The target is a cytochrome P460 domain-containing protein from Colwellia, and the binder is a 70-residue minibinder.

Target sequence: MLKFSTNTLNRLKIAVVILFLLPFHTMAETAATSSGKAVDNEYAAKVWQYMVNNKLVGDGRIRSYPFVGNRPHGSIQEVISTNAEIDGQKGKLIVKHNYGAKEELTPHKVYSDDQADNYVALTIMFQRENGYDSSNSNWFWAEYYPDGSIINYQGVDLSGRSEMCLGCHTPLGGEDREVLNGASK

Starting binder sequence: MKIQIIVYDPKDVEEIYKLAKEKLPNAEVEVIYLENPDDEPDFRVISVSDGAPNEFTSKEDAEKFIDLLA

Predicted structure:
């Protein structure tokens, strides 16, 4: 295999390049529904606008019962689960407001006081159309800063079919991928 | 639509039923009083379920949620 003419060597280089690219294309093609791409961020913005229009975020939003959350989200959480129609798609929308644990933050403090400085993130799950991500109940995931901009974690915008979200929600949430409450239910 | 509402103060039963029927006149509304757990007062005031329970600490927030269902 080491004695090729210049033409044979050039053909082998082309063939090796082609073979080398096939595994990369196959590995890339096995990647599921996108995560953190422009299309995902655009959809997350539509979800955000729905939440603004329906008092699910921002000033005057619907406040729910704060409870002690599960890691890795805020130590205190408020959750609303409802049905929504976003961009013509009807589905379950789960909205979670996450408060950090700078110290002894408690449900009662979040209930009683303005905790804006401890409000760290909003996370959502929205059930998209059949075929979006069938092995994960078609959940679209997003995580936002309080101002509605999408959180970037280690160079990846947290929108779409997020592997980081699924890393916990698959083992902890079962087939429905839902981890809504701690022990309060 | 079926809506189940749990209140933890029996005085709230009639008020919340009237509010829910006013905002959702075609909904089947059931309001149930349940006693809070024994150990400590719970600052939950009302629960509204349209298939999944949502817990609130004020009637105002529950009313906003009922408006969302309308």
């Amino acid at each position: 295999m080491l004695k090729f003419s210049t033409n044979t060597l050039n053909r082998l280089k082309i063939a090796v390049v082609i073979l080398f690219l096939l595994p990369f294309h196959t590995m890339a093609e096995t990647a599921a529904t996108s995560s953190g791409k422009a299309v995902d961020n655009e959809y997350a913005a539509k979800v955000w606008q729905y939440m603004v229009n329906n008092k699910l975020v921002g000033d005057g939003r619907i406040r729910s019962y704060p409870f002690v959350g599960n890691r890795p989200h805020g130590s205190i959480q408020e959750v609303i689960s409802t049905n929504a129609e976003i961009d013509g798609q009807k589905g379950k929308l789960i909205v979670k407001h996450n408060y950090g644990a700078k110290e002894e933050l408690t449900p009662h403090k979040v209930y009683s006081d303005d905790q804006a400085d401890n409000y760290v993130a909003l996370t959502i799950m929205f059930q998209r159309e059949n075929g979006y991500d069938s092995s994960n109940s078609n959940w679209f995931w997003a995580e936002y800063y309080p101002d509605g901009s999408i959180i970037n974690y280690q160079g990846v915008d947290l929108s779409g079919r997020s592997e980081m979200c699924l890393g916990c929600h698959t083992p902890l949430g079962g087939e429905d991928r839902e981890v809504l409450n701690g022990a309060s239910k | 639509m079926k809506i189940q509402i749990i209140v933890y103060d029996p005085k709230d039963v009639e008020e919340i039923y009237k509010l829910a029927k006013e905002k959702l006149p075609n909904a089947e509304v059931e309001v149930i009083y349940l006693e809070n757990p024994d150990d400590e007062p719970d600052f939950r005031v009302i629960s509204v379920s349209d298939g999944a329970p949502n817990e609130f600490t004020s009637k105002e927030d529950a009313e906003k949620f009922i408006d969302l269902l309308a």

Every structure and binding effect described here is a computed prediction, not a measurement.

### Trial 1: K64F

Q: K64 sits on the binder's second helix. What happens when this long, positively charged side chain becomes a flat aromatic one?

A: The K64F mutant is predicted to bind worse, so the running best keeps K64. That lysine hydrogen-bonds to the backbone of the target's G60 and lies against the target's I62. F64 still covers I62 and also reaches the target's N54 and K55, but the hydrogen bond is gone. Phenylalanine has no polar group to replace it, which probably outweighs the extra contact.

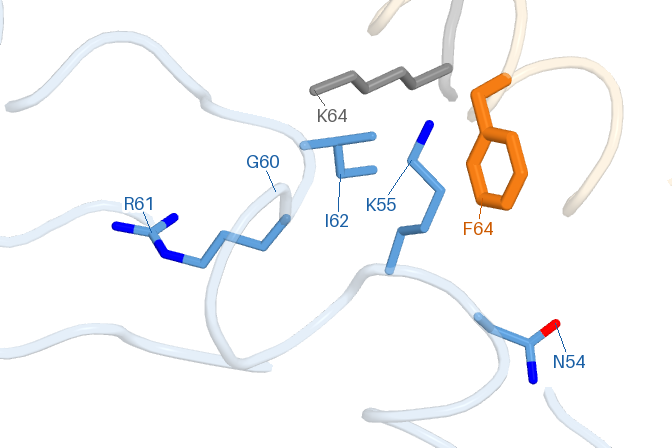
Binder replacement K64F, with the old side chain in gray, the new one in orange and the target's N54, K55, G60, R61 and I62 in blue. In every panel, a dashed line is a polar contact in that particular model; some don't hold up in repeat predictions, and the text doesn't count them.

### Trial 2: F43I/R44E/F56N/D61E

Q: These replacements are spread across the binder: F43 in a loop, R44 and F56 on strands, D61 on the second helix. How does the combination fare?

A: It is predicted to bind far worse, and the running best is unchanged. In that design, F43 nestles among the target's Y65, P66, P107, H108 and Y111, R44 lies against Y65, and F56 covers I62 and S64. D61 hydrogen-bonds to the backbone of R63. The mutant's placement on the target is too uncertain to compare contacts. Losing two aromatic side chains from the interface may contribute, but the combination cannot say which replacement matters most.

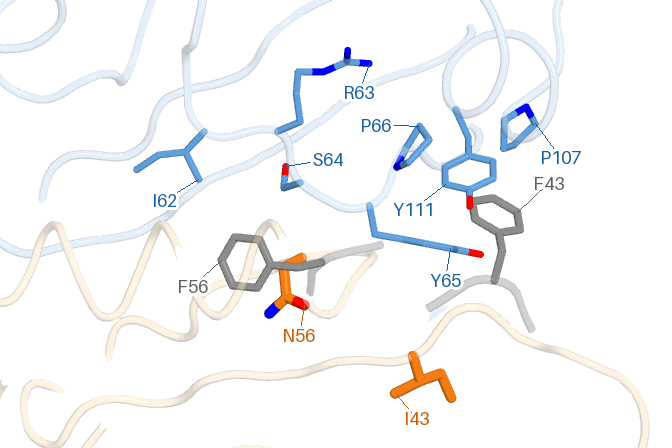
Binder replacements F43I and F56N, laid onto the earlier design's pose, near the target's I62, R63, S64, Y65, P66, P107 and Y111.

### Trial 3: D61R

Q: Now D61, on the second helix, is replaced alone, turning a negative charge into a positive one. Does the target accept it?

A: The predictions say no: D61R underperforms in silico by a large margin, and D61 stays. In the running best, D61 touches the target's R63 and hydrogen-bonds to its backbone. No reliable placement emerges for the mutant, so its new contacts are unknown. A likely reason is repulsion, since the replacement would bring a second positive charge close to R63.

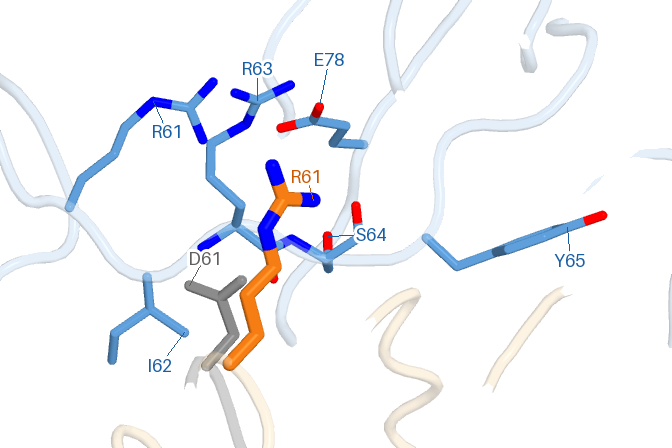
Binder replacement D61R, laid onto the earlier design's pose, near the target's R61, I62, R63, S64, Y65 and E78.

### Trial 4: A52M

Q: A52 is a small residue on the binder's fourth strand. What does a longer, apolar methionine do there?

A: A52M outperforms the running best in silico and takes its place. A52 makes only slight contact with the target's S81. M52 lies against S81, T82 and K92. The larger side chain probably helps by covering surface that alanine is too short to reach, and as this is the only replacement, the predicted gain belongs to it.

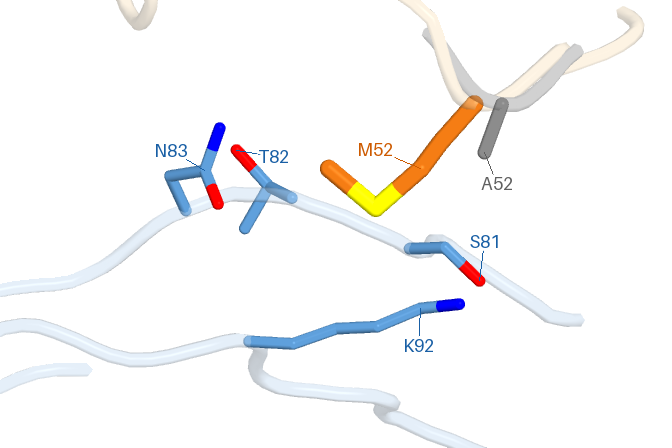
Binder replacement A52M beside the target's S81, T82, N83 and K92.

### Trial 5: M52L/P53K/K64F/F65Q

Q: This mutant alters the new M52 and its strand neighbor P53, along with K64 and F65 on the second helix. Can the binder absorb all of it?

A: It is predicted to bind far worse, and none of it is kept. Before the change, M52 covers the target's S81, T82 and K92, P53 makes a backbone hydrogen bond to S184, K64 bonds to the backbone of G60, and F65 rests on I62 and I80. The mutant has no dependable pose. K64F already looked unfavorable alone, and F65Q puts a polar side chain where an aromatic one met apolar residues, which may add to the harm. The other replacements cannot be judged separately.

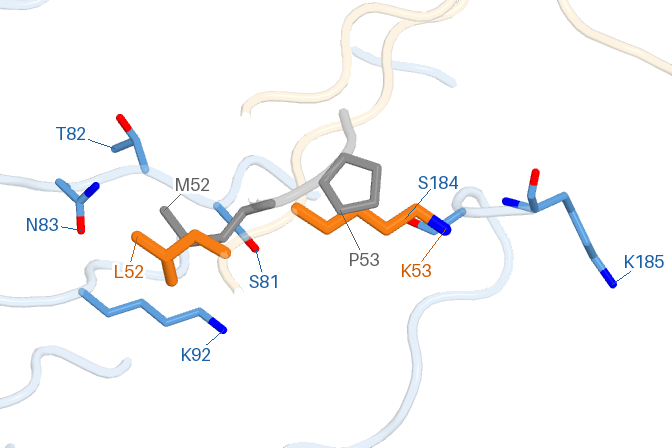
Binder replacements M52L and P53K, laid onto the earlier design's pose, near the target's S81, T82, N83, K92, S184 and K185.

### Trial 6: P41G/S47I/T57G/K64R

Q: P41 and T57 sit in loops, S47 on the third strand and K64 on the second helix. What does this mixture do?

A: The mutant is predicted to bind better and becomes the running best. R64 keeps the hydrogen bond to the backbone of the target's G60, adds one to that of R61, and still covers I62. Arginine's larger polar end may explain that wider reach. Elsewhere, D50 gains a hydrogen bond to N83 and S58 gains hydrogen bonds to Y111, while G57 and F43 give up contact. Positions 41 and 47 have no steady target contact before or after. The gain belongs to the set, not to any one member.

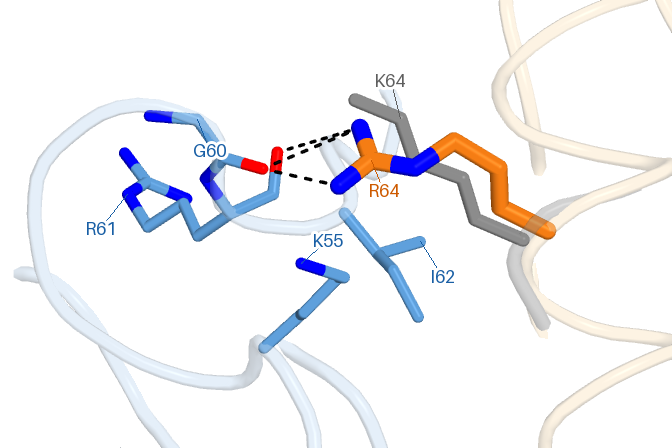
Binder replacement K64R beside the target's K55, G60, R61 and I62.

### Trial 7: V31A/D42V/D61Q

Q: V31 lies on the second strand, D42 in a loop and D61 on the second helix. Does removing two negative charges alter the prediction?

A: Hardly: this mutant is predicted to bind about as well as the running best, which is retained with V31, D42 and D61. Q61 preserves D61's hydrogen bond to the backbone of the target's R63, though not its bond to Y111. D42 loses a faint contact with H108, E55 no longer rests against Y65, and position 31 touches nothing steadily in either design. Glutamine is polar and close to aspartate in size, which may be why the R63 contact survives.

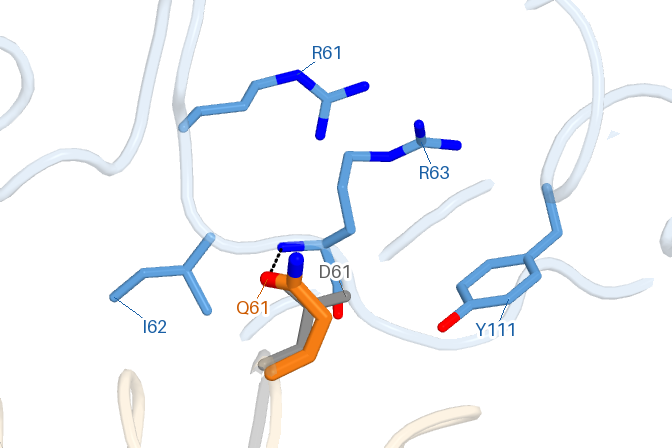
Binder replacement D61Q beside the target's R61, I62, R63 and Y111.

### Trial 8: L68E

Q: L68 is an apolar residue near the end of the second helix. Could a glutamate take over its role?

A: Not according to the prediction, which is far worse, so L68 remains. The leucine sits against the target's N54, I62 and T82. With E68, the model no longer settles on a trustworthy pose. Placing a charge where an apolar side chain met I62 is probably costly, and here no other replacement shares the blame.

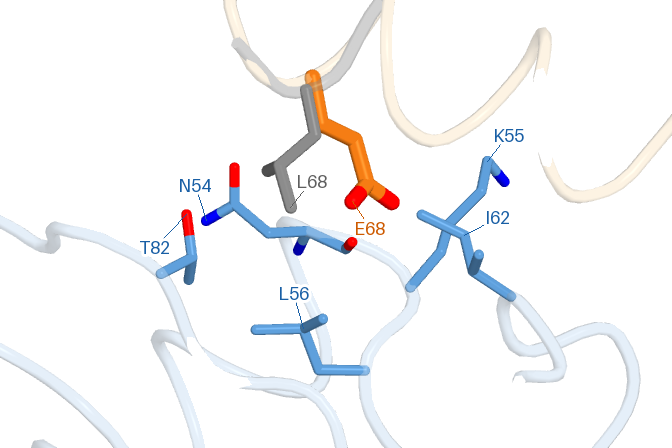
Binder replacement L68E, laid onto the earlier design's pose, near the target's N54, K55, L56, I62 and T82.

### Trial 9: E40Y/M52Q/G57V/R64E

Q: Here E40 and G57 change in loops, M52 on the fourth strand and R64 on the second helix. Does this mutant hold its place?

A: It underperforms badly in silico, and the running best carries on without these replacements. M52 had covered the target's S81, T82 and K92, and R64 had bonded to the backbones of G60 and R61. G57 made only light contact, and E40 none that was steady. The mutant's pose is unreliable. Exchanging apolar M52 for polar glutamine may weaken its packing, but the charge reversal at 64 arrives at the same time, so the cause stays open.

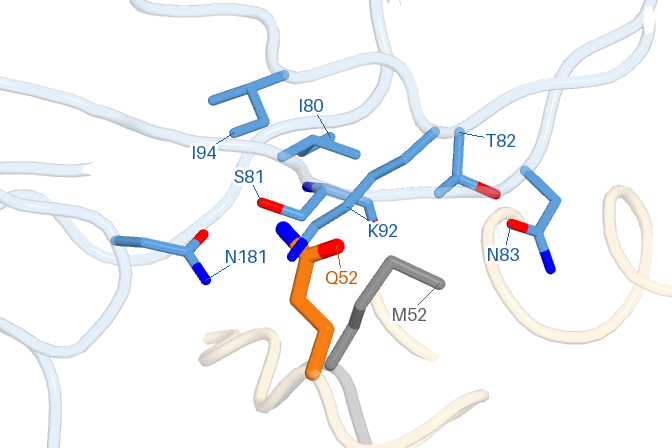
Binder replacement M52Q, laid onto the earlier design's pose, near the target's I80, S81, T82, N83, K92, I94 and N181.

### Trial 10: D42T/R64V/L69Y

Q: D42 is in a loop, while R64 and L69 are on the second helix. Would more apolar and aromatic character help?

A: The mutant is predicted to bind far worse, and the running best is unchanged. Y69 does gain contact with the target's T82 and N83, plus a backbone hydrogen bond to N83. V64, however, touches only K55 and I62 and loses R64's bonds to the backbones of G60 and R61. The whole binder also shifts, and D50 loses its bond to N83. Valine's side chain cannot hydrogen-bond, a plausible part of the loss, though the replacements are not separated.

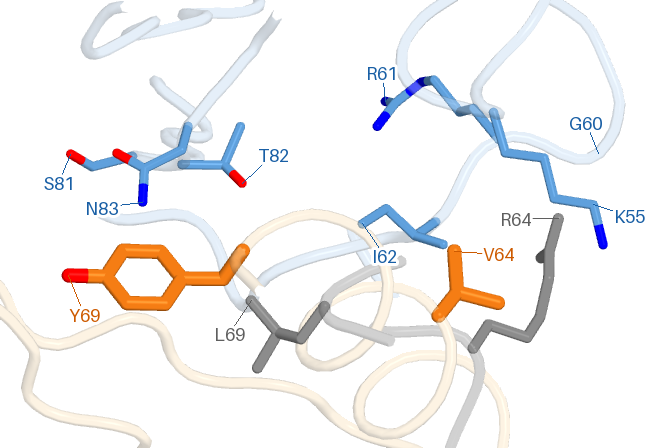
Binder replacements R64V and L69Y beside the target's K55, G60, R61, I62, S81, T82 and N83.

### Trial 11: R44K/D50P/D61A/L68M

Q: This set changes R44 on the third strand, D50 in a loop, and D61 and L68 on the second helix. What is the net effect?

A: It is predicted to bind worse, so the running best keeps all four original residues. K44 no longer rests on the target's Y65, P50 loses the hydrogen bond to N83, and A61 keeps only faint contact where D61 bonded to Y111 and the backbone of R63. M68 holds L68's contacts and adds L56. The proline and alanine side chains cannot hydrogen-bond, which probably matters more than the added contact, but no single replacement can be blamed.

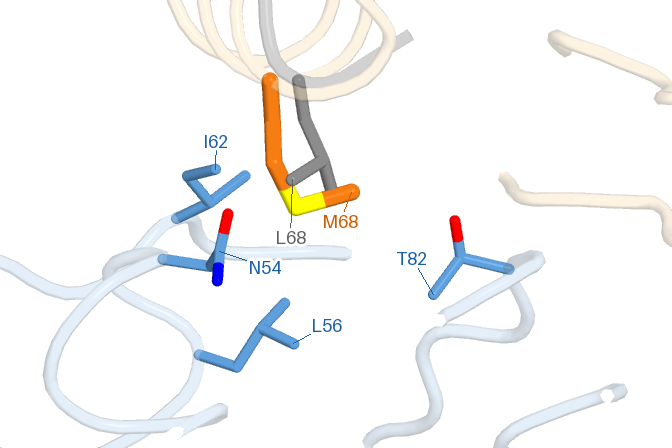
Binder replacement L68M beside the target's N54, L56, I62 and T82.

### Trial 12: D42V/E55Y/D61Q

Q: D42V and D61Q return, now joined by E55Y on the fourth strand. Does the new company matter?

A: This mutant outperforms the running best in silico and replaces it. Y55 keeps the backbone hydrogen bonding with the target's Y65 and now lies against A183. V42 rests on Y65, and Q61 holds on to R63 while losing Y111. F43 regains contact with Y65, and F56 reaches I80. An aromatic side chain probably suits A183 better than a charged one. D42V/D61Q made little difference alongside V31A, which points toward E55Y without proving its share.

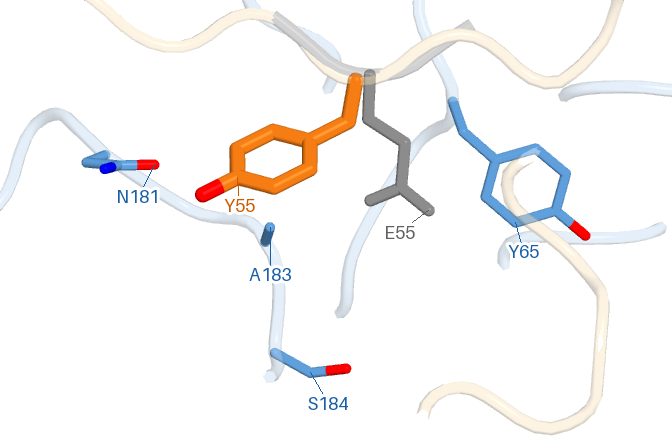
Binder replacement E55Y beside the target's Y65, N181, A183 and S184.

### Trial 13: Q61E

Q: Q61, on the second helix, becomes a glutamate, with nothing else altered. Does the negative charge count?

A: Apparently not much: Q61E is predicted to bind about equally well, and Q61 stays in the running best. Both side chains touch the target's R63 and hydrogen-bond to its backbone. They are nearly the same size and both polar, which likely explains the match.

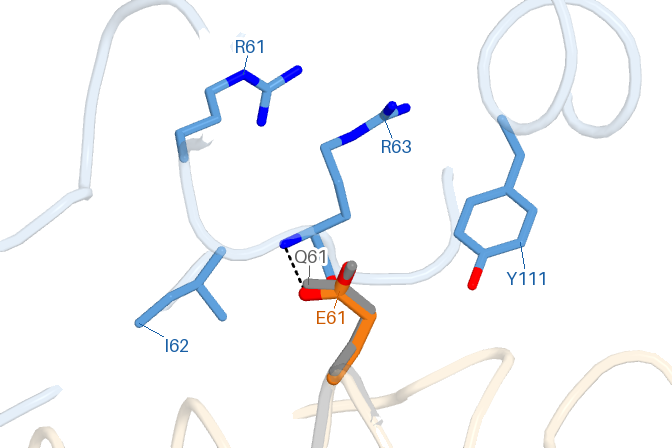
Binder replacement Q61E beside the target's R61, I62, R63 and Y111.

### Trial 14: V42Y/R64I/F65Y

Q: V42 is in a loop, and R64 and F65 are on the second helix. Do two new tyrosines and an isoleucine improve the fit?

A: No, the mutant is predicted to bind worse, and the running best stands. The binder's Y42 still meets the target's Y65 and adds K185, while the binder's Y65 keeps contact with I80 and gains a hydrogen bond to the backbone of S81. I64 retains only I62. Isoleucine cannot supply R64's hydrogen bonds to the backbones of G60 and R61, and that loss may outweigh the gains, even though it also removes a positive charge from near K55.

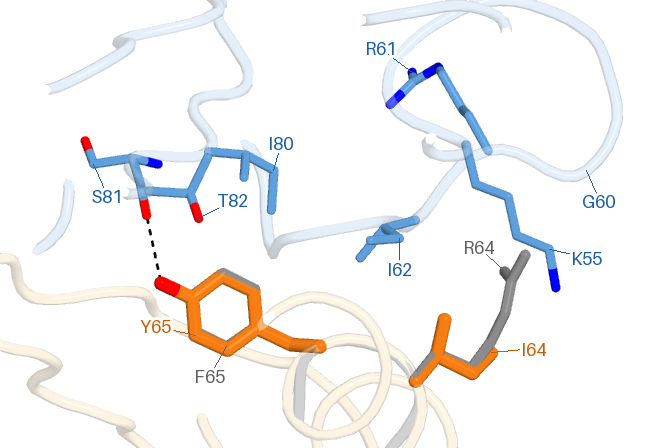
Binder replacements F65Y and R64I beside the target's K55, G60, R61, I62, I80, S81 and T82.

### Trial 15: M52N/Q61V/R64Q

Q: M52 on the fourth strand turns polar, Q61 on the helix turns apolar, and R64 nearby loses its charge. What follows?

A: A far worse predicted result, leaving the running best as it was. N52 forms hydrogen bonds to the target's S81 and K92 but no longer covers T82. V61 touches I62 and R63 without the backbone bond, Q64 scarcely meets I62, and D50 loses N83. The shorter, polar N52 probably replaces M52's apolar coverage poorly, but the helix changes could matter as much.

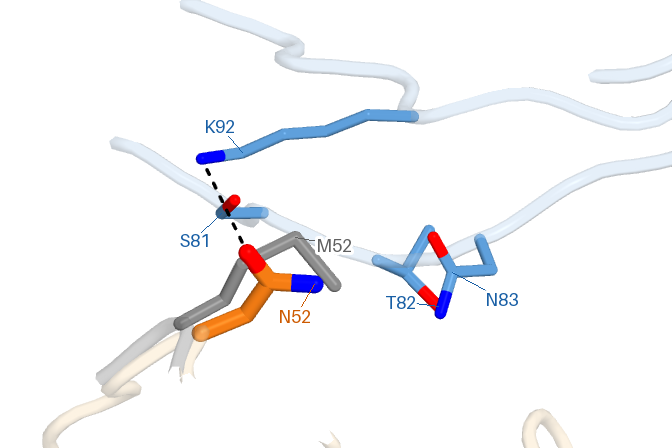
Binder replacement M52N beside the target's S81, T82, N83 and K92.

### Trial 16: F43L/N54H/Q61R/F65Y

Q: This mutant alters F43 in a loop, N54 on the fourth strand, and Q61 and F65 on the second helix. Do the new polar groups pay off?

A: It is predicted to bind worse, and nothing is carried forward. Several contacts are gained: H54 adds a hydrogen bond to the target's S81, the binder's Y65 bonds to the backbone of S81, and R61 bonds to that of Y111. Yet L43 loses A183, and M52 loses its contacts with S81, T82 and K92. R61 also sits near the target's R63, where like charges probably repel. The separate contributions remain unknown.

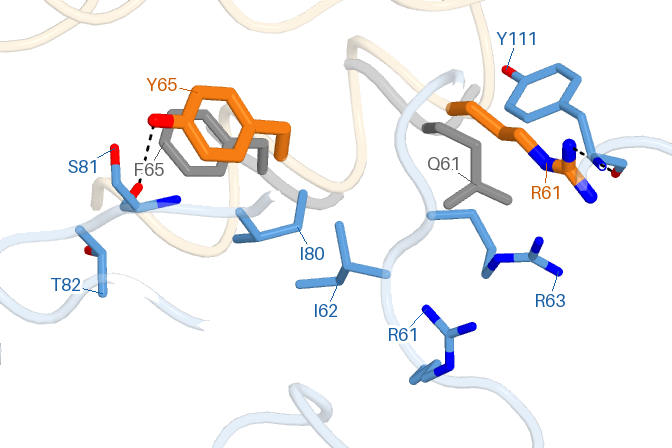
Binder replacements Q61R and F65Y beside the target's R61, I62, R63, I80, S81, T82 and Y111.

### Trial 17: F43Q/Y55E/F56K/S58G

Q: Three aromatic residues, F43 in a loop and Y55 and F56 on the fourth strand, become polar or charged, and S58 in a loop becomes glycine. Can the interface cope?

A: It is predicted to bind far worse, and the running best is untouched. There, F43 covers the target's Y65 and A183, Y55 also meets A183, F56 rests on I80, and S58 makes slight contact with Y111. The mutant yields no reliable pose. Polar and charged side chains are probably poor substitutes for this aromatic surface, though which loss hurts most is unresolved.

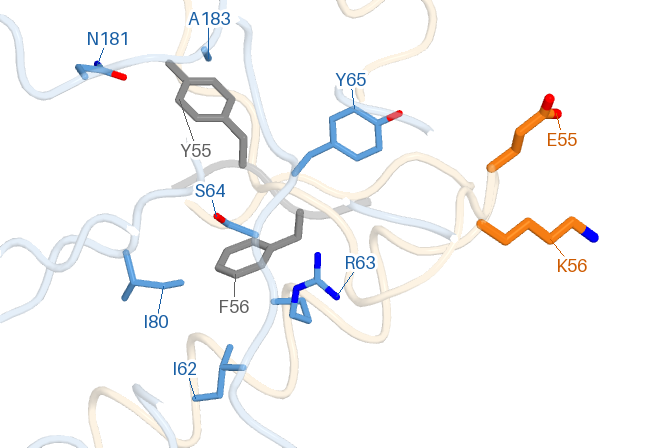
Binder replacements Y55E and F56K, laid onto the earlier design's pose, near the target's I62, R63, S64, Y65, I80, N181 and A183.

### Trial 18: F43L/Q61F/F65Y

Q: F43L and F65Y appear again, this time with an aromatic residue at helix position 61. Where does that leave the binder?

A: Level: the mutant is predicted to bind about as well as the running best, which is retained. L43 keeps the target's Y65 but loses A183, as does Y55. F61 covers I62 and R63 without Q61's backbone bond, and R64 loses its bond to the backbone of R61. The binder's Y65 gains contact with S81 and a bond to its backbone. Gains and losses may roughly cancel, since F61 trades polar contact for apolar cover.

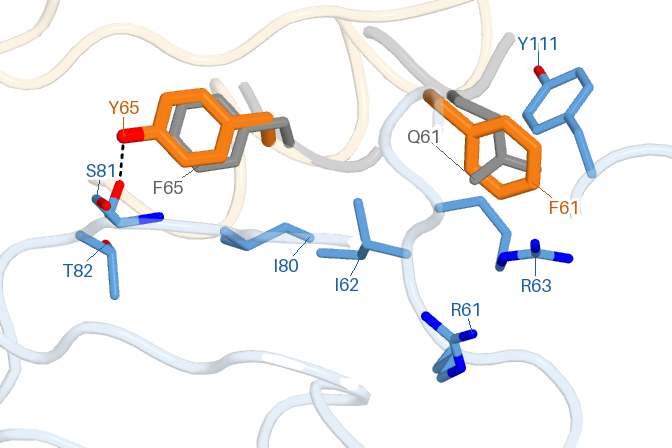
Binder replacements Q61F and F65Y beside the target's R61, I62, R63, I80, S81, T82 and Y111.

### The final design

The overall best is the mutant from trial 12, which joins D42V/E55Y/D61Q to the earlier A52M and P41G/S47I/T57G/K64R. It is predicted to bind far better than the starting design.

Final binder sequence: MKIQIIVYDPKDVEEIYKLAKEKLPNAEVEVIYLENPDDEGVFRVIIVSDGMPNYFGSKEQAERFIDLLA

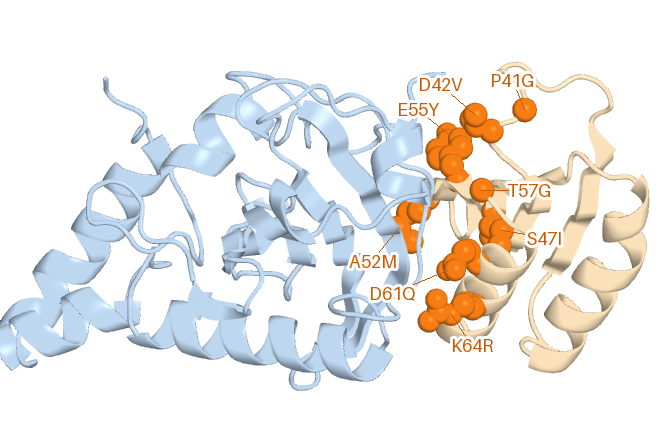
The whole final complex, with the target in pale blue, the binder in pale orange and the side chains that differ from the start as orange spheres.

### What this target wants from a binder

The predictions favor a long apolar side chain at binder position 52, where methionine covers the target's S81, T82 and K92. This is the clearest gain, because A52M was tried alone. Polar replacements there appear only in mutants that fare far worse, always with other changes.

Position 64 favors a long, positively charged residue that bonds to the backbone of G60, and of R61 when it is arginine. K64F alone is unfavorable, and every mutant that puts another kind of residue there also falls behind.

Position 61, beside the target's R63, accepts glutamine or glutamate equally well. Phenylalanine is tolerated in one combination, but arginine is best avoided: D61R alone is far worse. Position 68 favors leucine, and a negative charge there is strongly disfavored.

Along the loop and fourth strand, the predictions favor aromatic residues at 43, 55 and 56, facing Y65, A183 and I80. Leucine at 43 can be tolerated, but the combined switch to polar and charged residues is far worse. Helix position 65 also favors an aromatic side chain against I80, with tyrosine giving mixed results in company. Finally, D50's hydrogen bond to N83 and N54's to the backbone of S81 look worth keeping, though neither has been tested alone.